# Reshaping a nanobody interface with a transcriptional regulator

The target is a transcriptional regulator, or possibly one domain of it: MADDLFKALADPTRRTILDELAEKSGQTLFEICSRLSMKHRLGISRQAVSQHLAVLEAAGLVETRREGRYKFHDLNTAPLGQITERWPAPDPSGPEESPP

The starting binder is a nanobody (VHH) of 118 residues: EVQLVESGGGLVQPGGSLTLSCAASGFTVSNFEMAWYRQAPGKKRELVAGIFFSGNTTYMDSVKGRFTISRDNAKNSVYLQMNSLRAEDTAVYYCAADGDVGSSELYWGQGTLVTVSS

Backbone model:
Amino acid sequence: MADDLFKALADPTRRTILDELAEKSGQTLFEICSRLSMKHRLGISRQAVSQHLAVLEAAGLVETRREGRYKFHDLNTAPLGQITERWPAPDPSGPEESPP
Amino acid sequence: EVQLVESGGGLVQPGGSLTLSCAASGFTVSNFEMAWYRQAPGKKRELVAGIFFSGNTTYMDSVKGRFTISRDNAKNSVYLQMNSLRAEDTAVYYCAADGDVGSSELYWGQGTLVTVSS
């Protein structure tokens, strides 16, 4: 629901994780942790990042897949449509309903 | 059993170079994400450089352009080439491996000391 989505987005660390996944898809927990530490100077533990990813996955904003021994994380923007449906853009062309 | 053994640390003057080596056993380094961490006295262990499953690398800002992480699959080893060393690079350097099979913990080597002092 929208409340779960807003709660997932409220945390600045989770928004940073989403930004990194938007820049590069298919990241492991290790690569995400490394980017947060090195690019964003976040001194956050591996366990805390894993918990953030679980919250994002539960909200549908992160999808995971396992390849071999690794879990990969991808950004999924589909749930963000709930926001635009609640407060639609005033454009009558409807650009958000049938993207190419 | 997974083992990581670091070597190549030592005393070097500012502006000097060192190559750290990490010999791995019990796994194949090309199938793992690998990293170098360091810990200065009284400070937290920090990530210095990582090499990921995709082949991409990343570096902390203060070492970017000076340090290079690489793999040699034939020797089952990971390296950290350290150039233009500075006093703030003085630390124990650790090799780490991430198996990511439901594990929240990394595999660690014993560490190798790098001292940068005139």

The site combines helical target residues (Phe30, Glu31, Ser34, Met38 and Arg46), strand residues Tyr70 and Phe72, and loop residues Thr28 and Arg69. At the start, binder residues Glu33 and Ala35 of CDR1, Phe52 of CDR2 and Asp98 of CDR3 gather around target Phe30. CDR3 also reaches target Arg46 and Arg69, while framework Leu47 lies against target Ser34 and Met38.

Numbering runs sequentially along each chain and follows no antibody scheme. All structures and effects on binding described here come from computation, and none has been measured. Each design is built on, and compared with, the best one so far, called the template.

## The loops around target Phe30 and Arg69

Design 1, p.Gly50Asn + p.Phe52Arg + p.Gly99Arg + p.Val101Ile, is predicted to be deleterious. In the template, binder Phe52 rests against target Phe30, Glu31 and Ser34, while Gly99 and Val101 of CDR3 meet target Arg69. Binder Gly50 has no steady partner. The variant cannot be placed reliably, so its contacts are unknown. Losing the aromatic ring or bringing a positive charge toward Arg69 could each be costly, but the changes cannot be separated. The starting sequence remains the template.

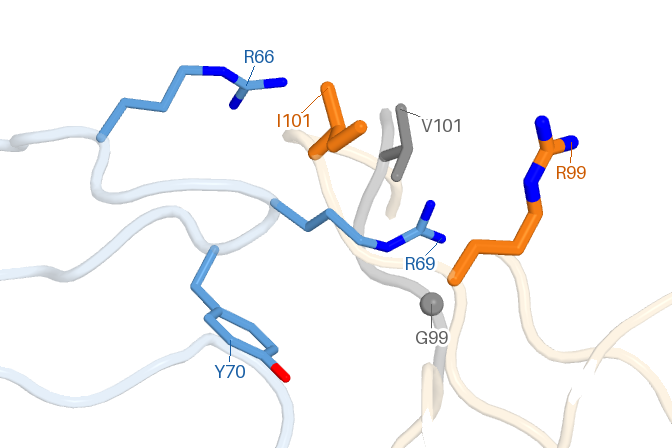
The changes p.Val101Ile and p.Gly99Arg near target Arg66, Arg69 and Tyr70, with old side chains in gray, new ones in orange and target residues in blue. These views use one predicted model apiece and draw its polar contacts as dashes; a bond that most other predictions lack is treated as absent in the text.

Design 2 alters CDR3 with p.Asp98Ser + p.Val101Leu + p.Glu105Ala + p.Leu106Trp and scores about level with the template. Binder Ser98 gives up the aspartate's salt bridge to target Arg46 and its contact with Phe30, and Ala105 loses a marginal touch on Arg46. In return, binder Trp106 covers both Phe30 and Arg46, Leu101 reaches target Arg66 as well as Arg69, and binder Tyr37 gains a hydrogen bond to Arg46. Gains and losses may cancel. None of these changes is kept.

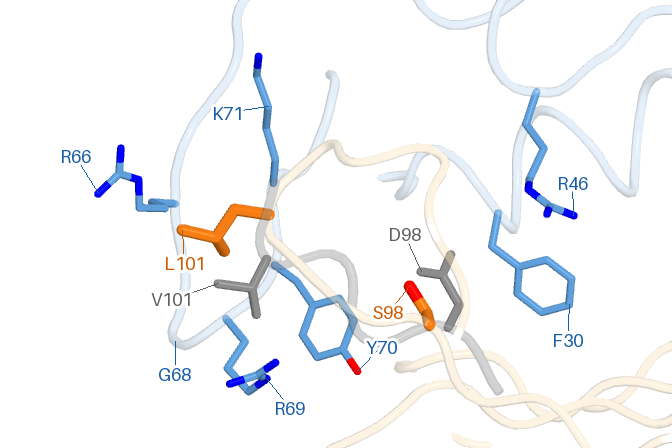
The changes p.Val101Leu and p.Asp98Ser among target residues including Phe30, Arg46, Arg66, Arg69 and Tyr70.

With design 3, p.Glu33Phe + p.Phe52His + p.Leu106Phe, computed binding goes down. The template's Glu33 hydrogen-bonds to target Thr28, which a phenylalanine side chain cannot do. Histidine offers target Phe30 a smaller, more polar ring than binder Phe52 does, and the third change enlarges a residue lying against target Arg46. No dependable model of the complex emerges to distinguish these possible causes, and the template stands.

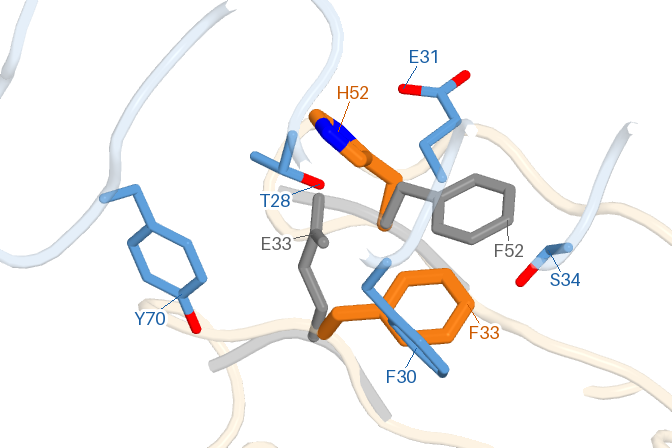
The changes p.Glu33Phe and p.Phe52His laid onto the template's pose, with target Thr28, Phe30, Glu31, Ser34 and Tyr70.

## CDR2 and its neighbours, from strand to helix

Design 4 makes one change, p.Phe53Leu, which is predicted to boost binding. The binder's phenylalanine lies against target Tyr70 and Phe72, whereas the leucine in this model contacts only Tyr70. A smaller hydrophobic side chain may fit more easily beside these rings, though the contacts alone do not explain the gain. Leu53 enters the template.

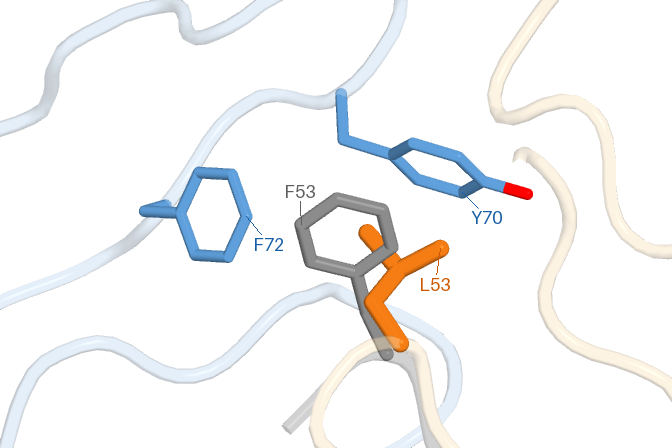
The change p.Phe53Leu beside target Tyr70 and Phe72.

Design 5, p.Thr58Tyr, scores below this new template. Binder Thr58 contacts only target Met38, and the tyrosine keeps that contact while adding hydrogen bonds to target Glu31 and Arg35. Elsewhere, however, binder Glu33 and Asp100 stop packing against target Tyr70, and Asp100 loses a hydrogen bond to the backbone of target Lys71. The large ring may buy its local contacts by shifting the rest of the interface. The template keeps Thr58.

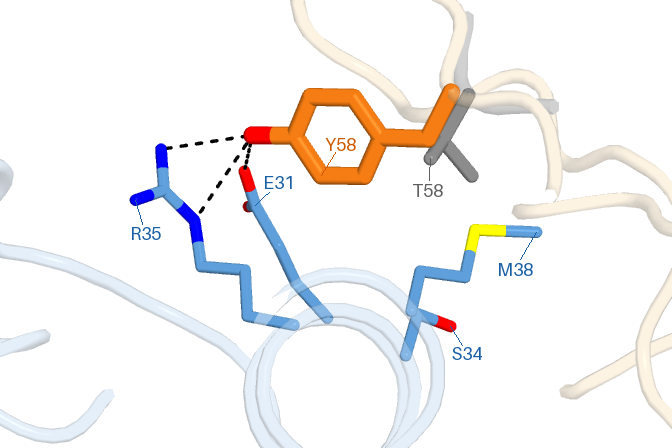
The change p.Thr58Tyr with target Glu31, Ser34, Arg35 and Met38.

Design 6 shortens a side chain in each CDR through p.Glu33Asp + p.Thr58Ala + p.Val101Gly, and is predicted to be beneficial. Binder Asp33 retains the hydrogen bond to target Thr28 and the contact with Phe30, but no longer holds its negative charge close to target Glu31. Ala58 and Gly101 only graze the target. Meanwhile binder Ser54 gains a hydrogen bond to Glu31, Asn56 meets target Lys24, and Leu106 reaches Phe30.

Relief of charge repulsion is a plausible contributor, although no single change can take the credit. Binder Asp100 loses the same contacts as in design 5, so that loss alone is unlikely to explain the earlier result. All three changes are carried forward.

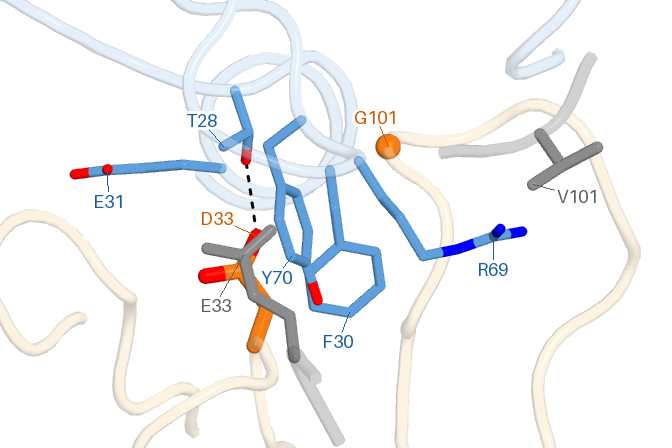
The changes p.Glu33Asp and p.Val101Gly with target Thr28, Phe30, Glu31, Arg69 and Tyr70.

In design 7, p.Phe52Arg, computed binding goes down sharply. The binder's ring had been lying across target Phe30, Glu31 and Ser34, and with arginine there the nanobody has no well-defined position. Although an arginine might seem a natural partner for Glu31, this patch appears to favor a flat, nonpolar surface. The same change could therefore be enough to account for design 1. Phe52 stays.

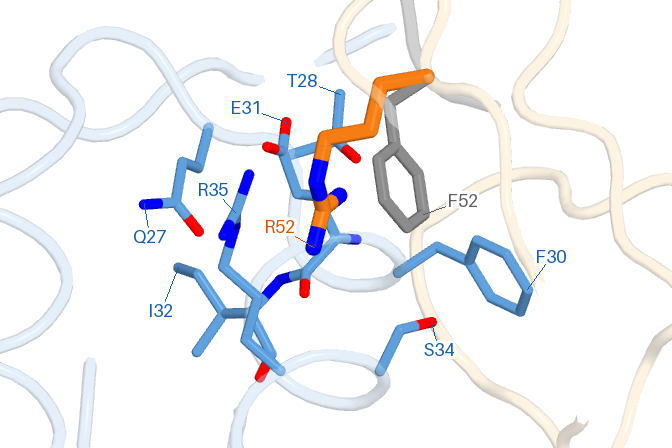
The change p.Phe52Arg overlaid on the template's pose, near target residues including Phe30, Glu31, Ser34 and Arg35.

## CDR3 and position 33 of CDR1

Design 8, p.Gly101Tyr, is predicted to be neutral. Where the binder's glycine only brushes the surface, tyrosine settles against target Arg66, Arg69 and Tyr70. Aromatic rings often pair well with arginines, but the extra contact brings no clear advantage here, suggesting a tolerant position. The template retains Gly101.

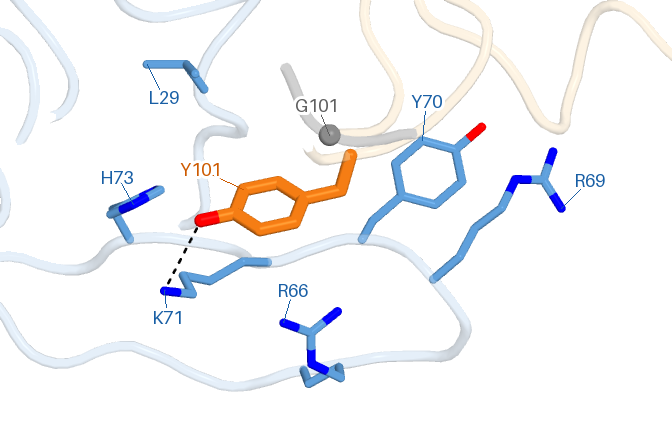
The change p.Gly101Tyr among target residues including Arg66, Arg69 and Tyr70.

Design 9 restores a starting residue with p.Asp33Glu, and computed binding is essentially unchanged. The longer side chain still hydrogen-bonds to target Thr28 but again approaches the like charge of Glu31. Binder Ser54 loses its bond to Glu31, Ala35 its contact with target Phe30, and Asp98 its salt bridge to target Arg46. New backbone hydrogen bonds may compensate, linking binder Gly99 to target Tyr70 and binder Gly101 to target Leu29 and Phe30. Asp33 remains in place.

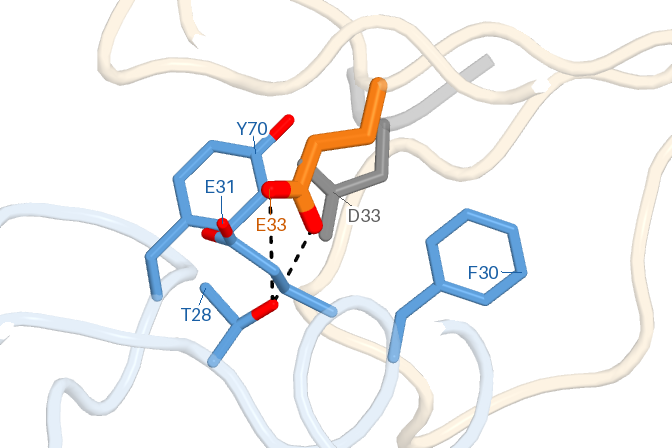
The change p.Asp33Glu beside target Thr28, Phe30, Glu31 and Tyr70.

Design 10, p.Asp100Gly, scores above the template. By now binder Asp100 makes only glancing contact with target Arg69 and Tyr70, and glycine does much the same while also skimming Arg46. These contacts do not account for the improvement. Glycine may let CDR3 adopt a more comfortable backbone shape, or it may help to remove a charge that has no firm partner. Gly100 is carried forward.

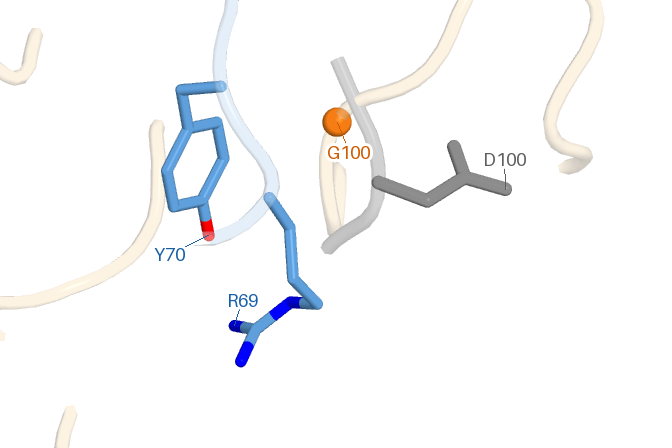
The change p.Asp100Gly near target Arg69 and Tyr70.

Design 11, p.Asp98Phe, is predicted to diminish binding. The binder's aspartate both touches target Phe30 and forms a salt bridge with Arg46. Phenylalanine lies against both residues but cannot pair with the charge, which is the likely cost. Designs 2 and 9 lose the same salt bridge without a net penalty, so other new contacts can apparently make up for it. Asp98 is retained.

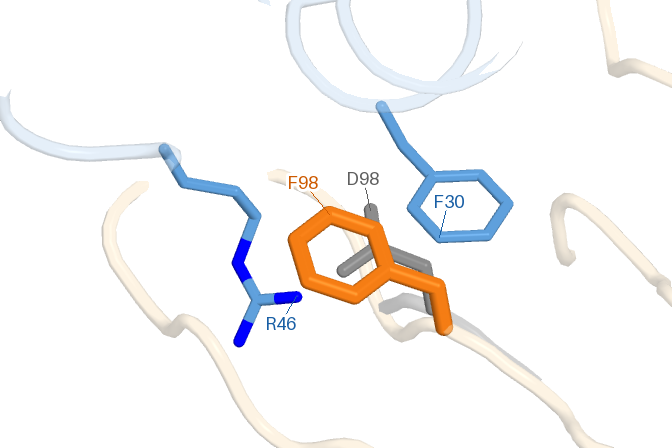
The change p.Asp98Phe with target Phe30 and Arg46.

Design 12 applies p.Asp33Glu to the template that now contains Gly100, and it is predicted to be deleterious. Binder Glu33 keeps the contacts with target Thr28 and Phe30 and adds a backbone hydrogen bond to Tyr70, yet once more sits close to Glu31. The CDR3 backbone bonds gained in design 9 are not gained here. One reading is that glutamate carries a repulsive cost that only some loop arrangements offset. The template keeps Asp33.

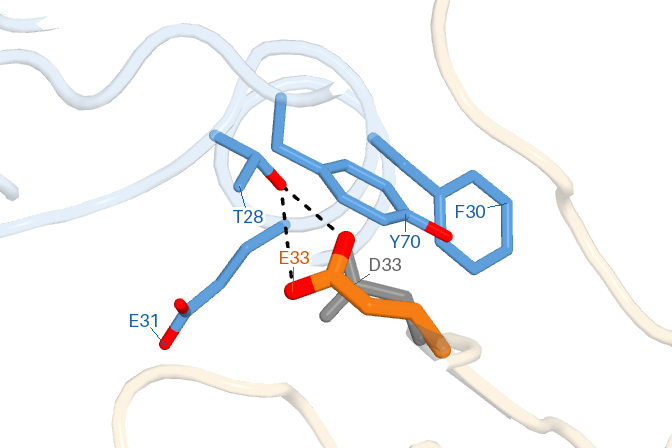
The change p.Asp33Glu, drawn with target Thr28, Phe30, Glu31 and Tyr70.

## The flanks near target Arg35 and Arg69

Design 13, p.Asn56Ser, scores about the same as the template. This CDR2 position touches target Lys24 with either side chain, and serine adds hydrogen bonds to target Glu31 and Arg35. Such bonds often just replace bonds to water, which may be why they add little. The change is not adopted.

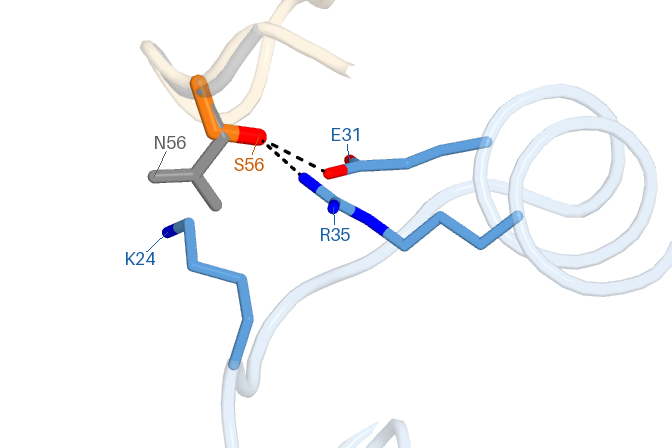
The change p.Asn56Ser with target Lys24, Glu31 and Arg35.

For design 14, p.Asn56Ser + p.Gly99Leu + p.Gly102Asp, computed binding goes down. Binder Ser56 behaves as before, and Leu99 preserves the glycine's backbone hydrogen bond to target Arg69 without adding packing. Binder Asp102 exchanges a backbone bond to target Arg46 for a salt bridge with Arg66. Since Ser56 alone is neutral, suspicion falls on the CDR3 changes, which may restrict a loop shape that glycines allow. The template is unchanged.

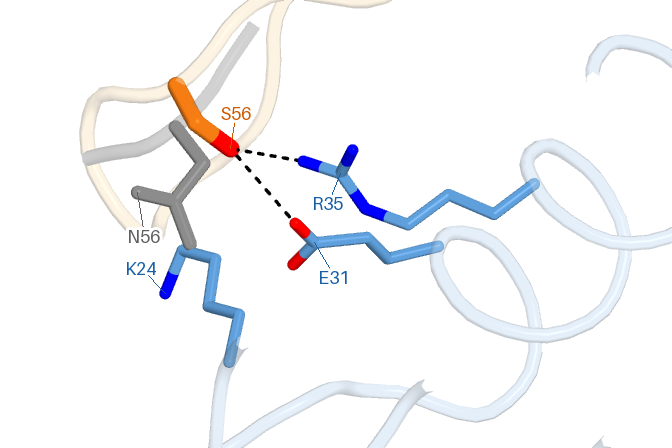
The p.Asn56Ser change of design 14, beside target Lys24, Glu31 and Arg35.

Design 15, p.Phe32Tyr + p.Asn56Ser + p.Tyr59Phe + p.Gly102Asp, is predicted to boost binding. In CDR1, Tyr32 keeps the ring contact with target Arg69 and adds a hydrogen bond to it. Binder Ser56 again bonds to target Glu31 and Arg35, and position 59 of CDR2 stays at the fringe of target Met38. Binder Asp102 loses the glycine's bond to target Arg46 and only skirts Leu29, Arg46 and Ser50.

The Tyr32 hydroxyl is an attractive explanation, but it is not tested alone. Because Ser56 and Asp102 also appear in design 14, Leu99 becomes the likelier liability there. All four changes enter the template.

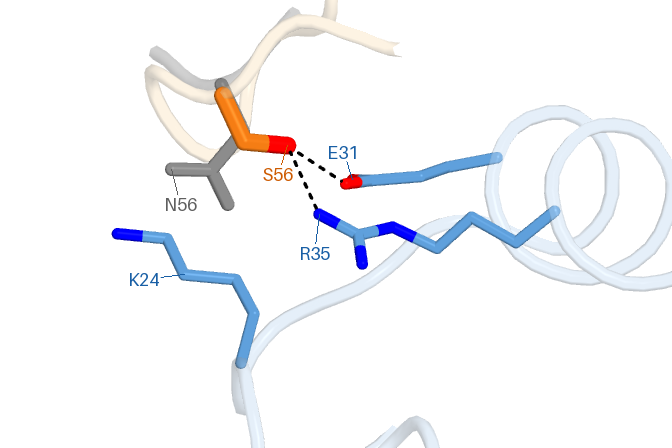
The p.Asn56Ser change of design 15, beside target Lys24, Glu31 and Arg35.

Design 16, p.Tyr32Asp + p.Ala35Ile + p.Phe52Lys, scores far below the template. It removes the binder's ring from target Arg69, enlarges a small residue lying against target Phe30, and again puts a positive charge at binder position 52. The modelled complex is too uncertain to yield contacts. Design 7 makes the loss of Phe52 a leading suspect, though the other changes may contribute. None is kept.

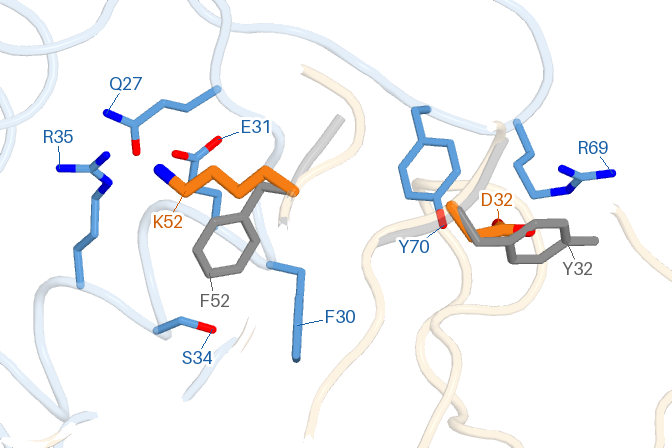
The changes p.Phe52Lys and p.Tyr32Asp placed on the template's pose, with target residues including Phe30, Glu31, Ser34 and Arg69.

## The interface as a whole

Design 15 is the best overall, with a confidently modelled interface and predicted binding far above that of the start. It carries p.Phe32Tyr + p.Glu33Asp + p.Phe53Leu + p.Asn56Ser + p.Thr58Ala + p.Tyr59Phe + p.Asp100Gly + p.Val101Gly + p.Gly102Asp.

Its sequence is: EVQLVESGGGLVQPGGSLTLSCAASGFTVSNYDMAWYRQAPGKKRELVAGIFLSGSTAFMDSVKGRFTISRDNAKNSVYLQMNSLRAEDTAVYYCAADGGGDSSELYWGQGTLVTVSS

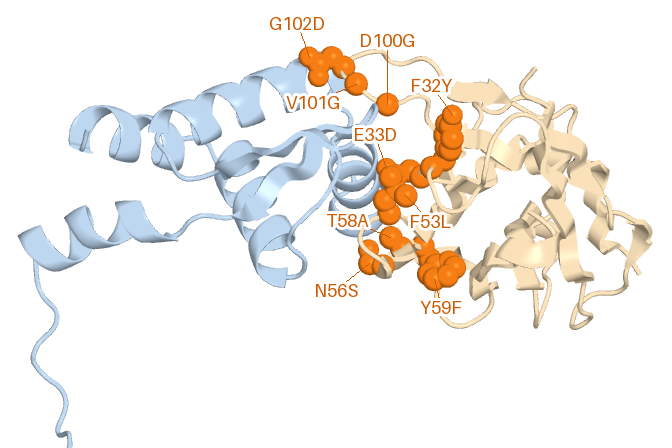
The whole final complex, with the target in pale blue, the binder in pale orange and side chains that differ from the start as orange spheres.

The predictions favor a binder that surrounds target Phe30, here with Asp33, Ala35, Phe52, Asp98 and Leu106. The nonpolar ring of Phe52 appears especially important, since every design that replaces it scores lower. At binder position 33, a short acidic side chain reaches target Thr28 while staying clear of Glu31, and at position 98 an acid suits target Arg46 better than phenylalanine does.

Around this core, the models prefer leucine to phenylalanine at binder position 53, which in the final complex touches both target Tyr70 and Phe72. They also accommodate Tyr32 against target Arg69, small polar residues at 54 and 56 beside target Lys24 and Glu31, and framework Leu47 and Met60 against target Met38. The middle of CDR3 meets target Arg46 and Arg69 largely through its backbone, with glycine favored at 100 and, less certainly, at 99.

The predictions argue against a positive charge at binder position 52, a bulky ring at 58 or 98, and the longer glutamate at 33. On this surface they tend to favor compact side chains around a preserved aromatic core over larger ones that simply touch more of the target.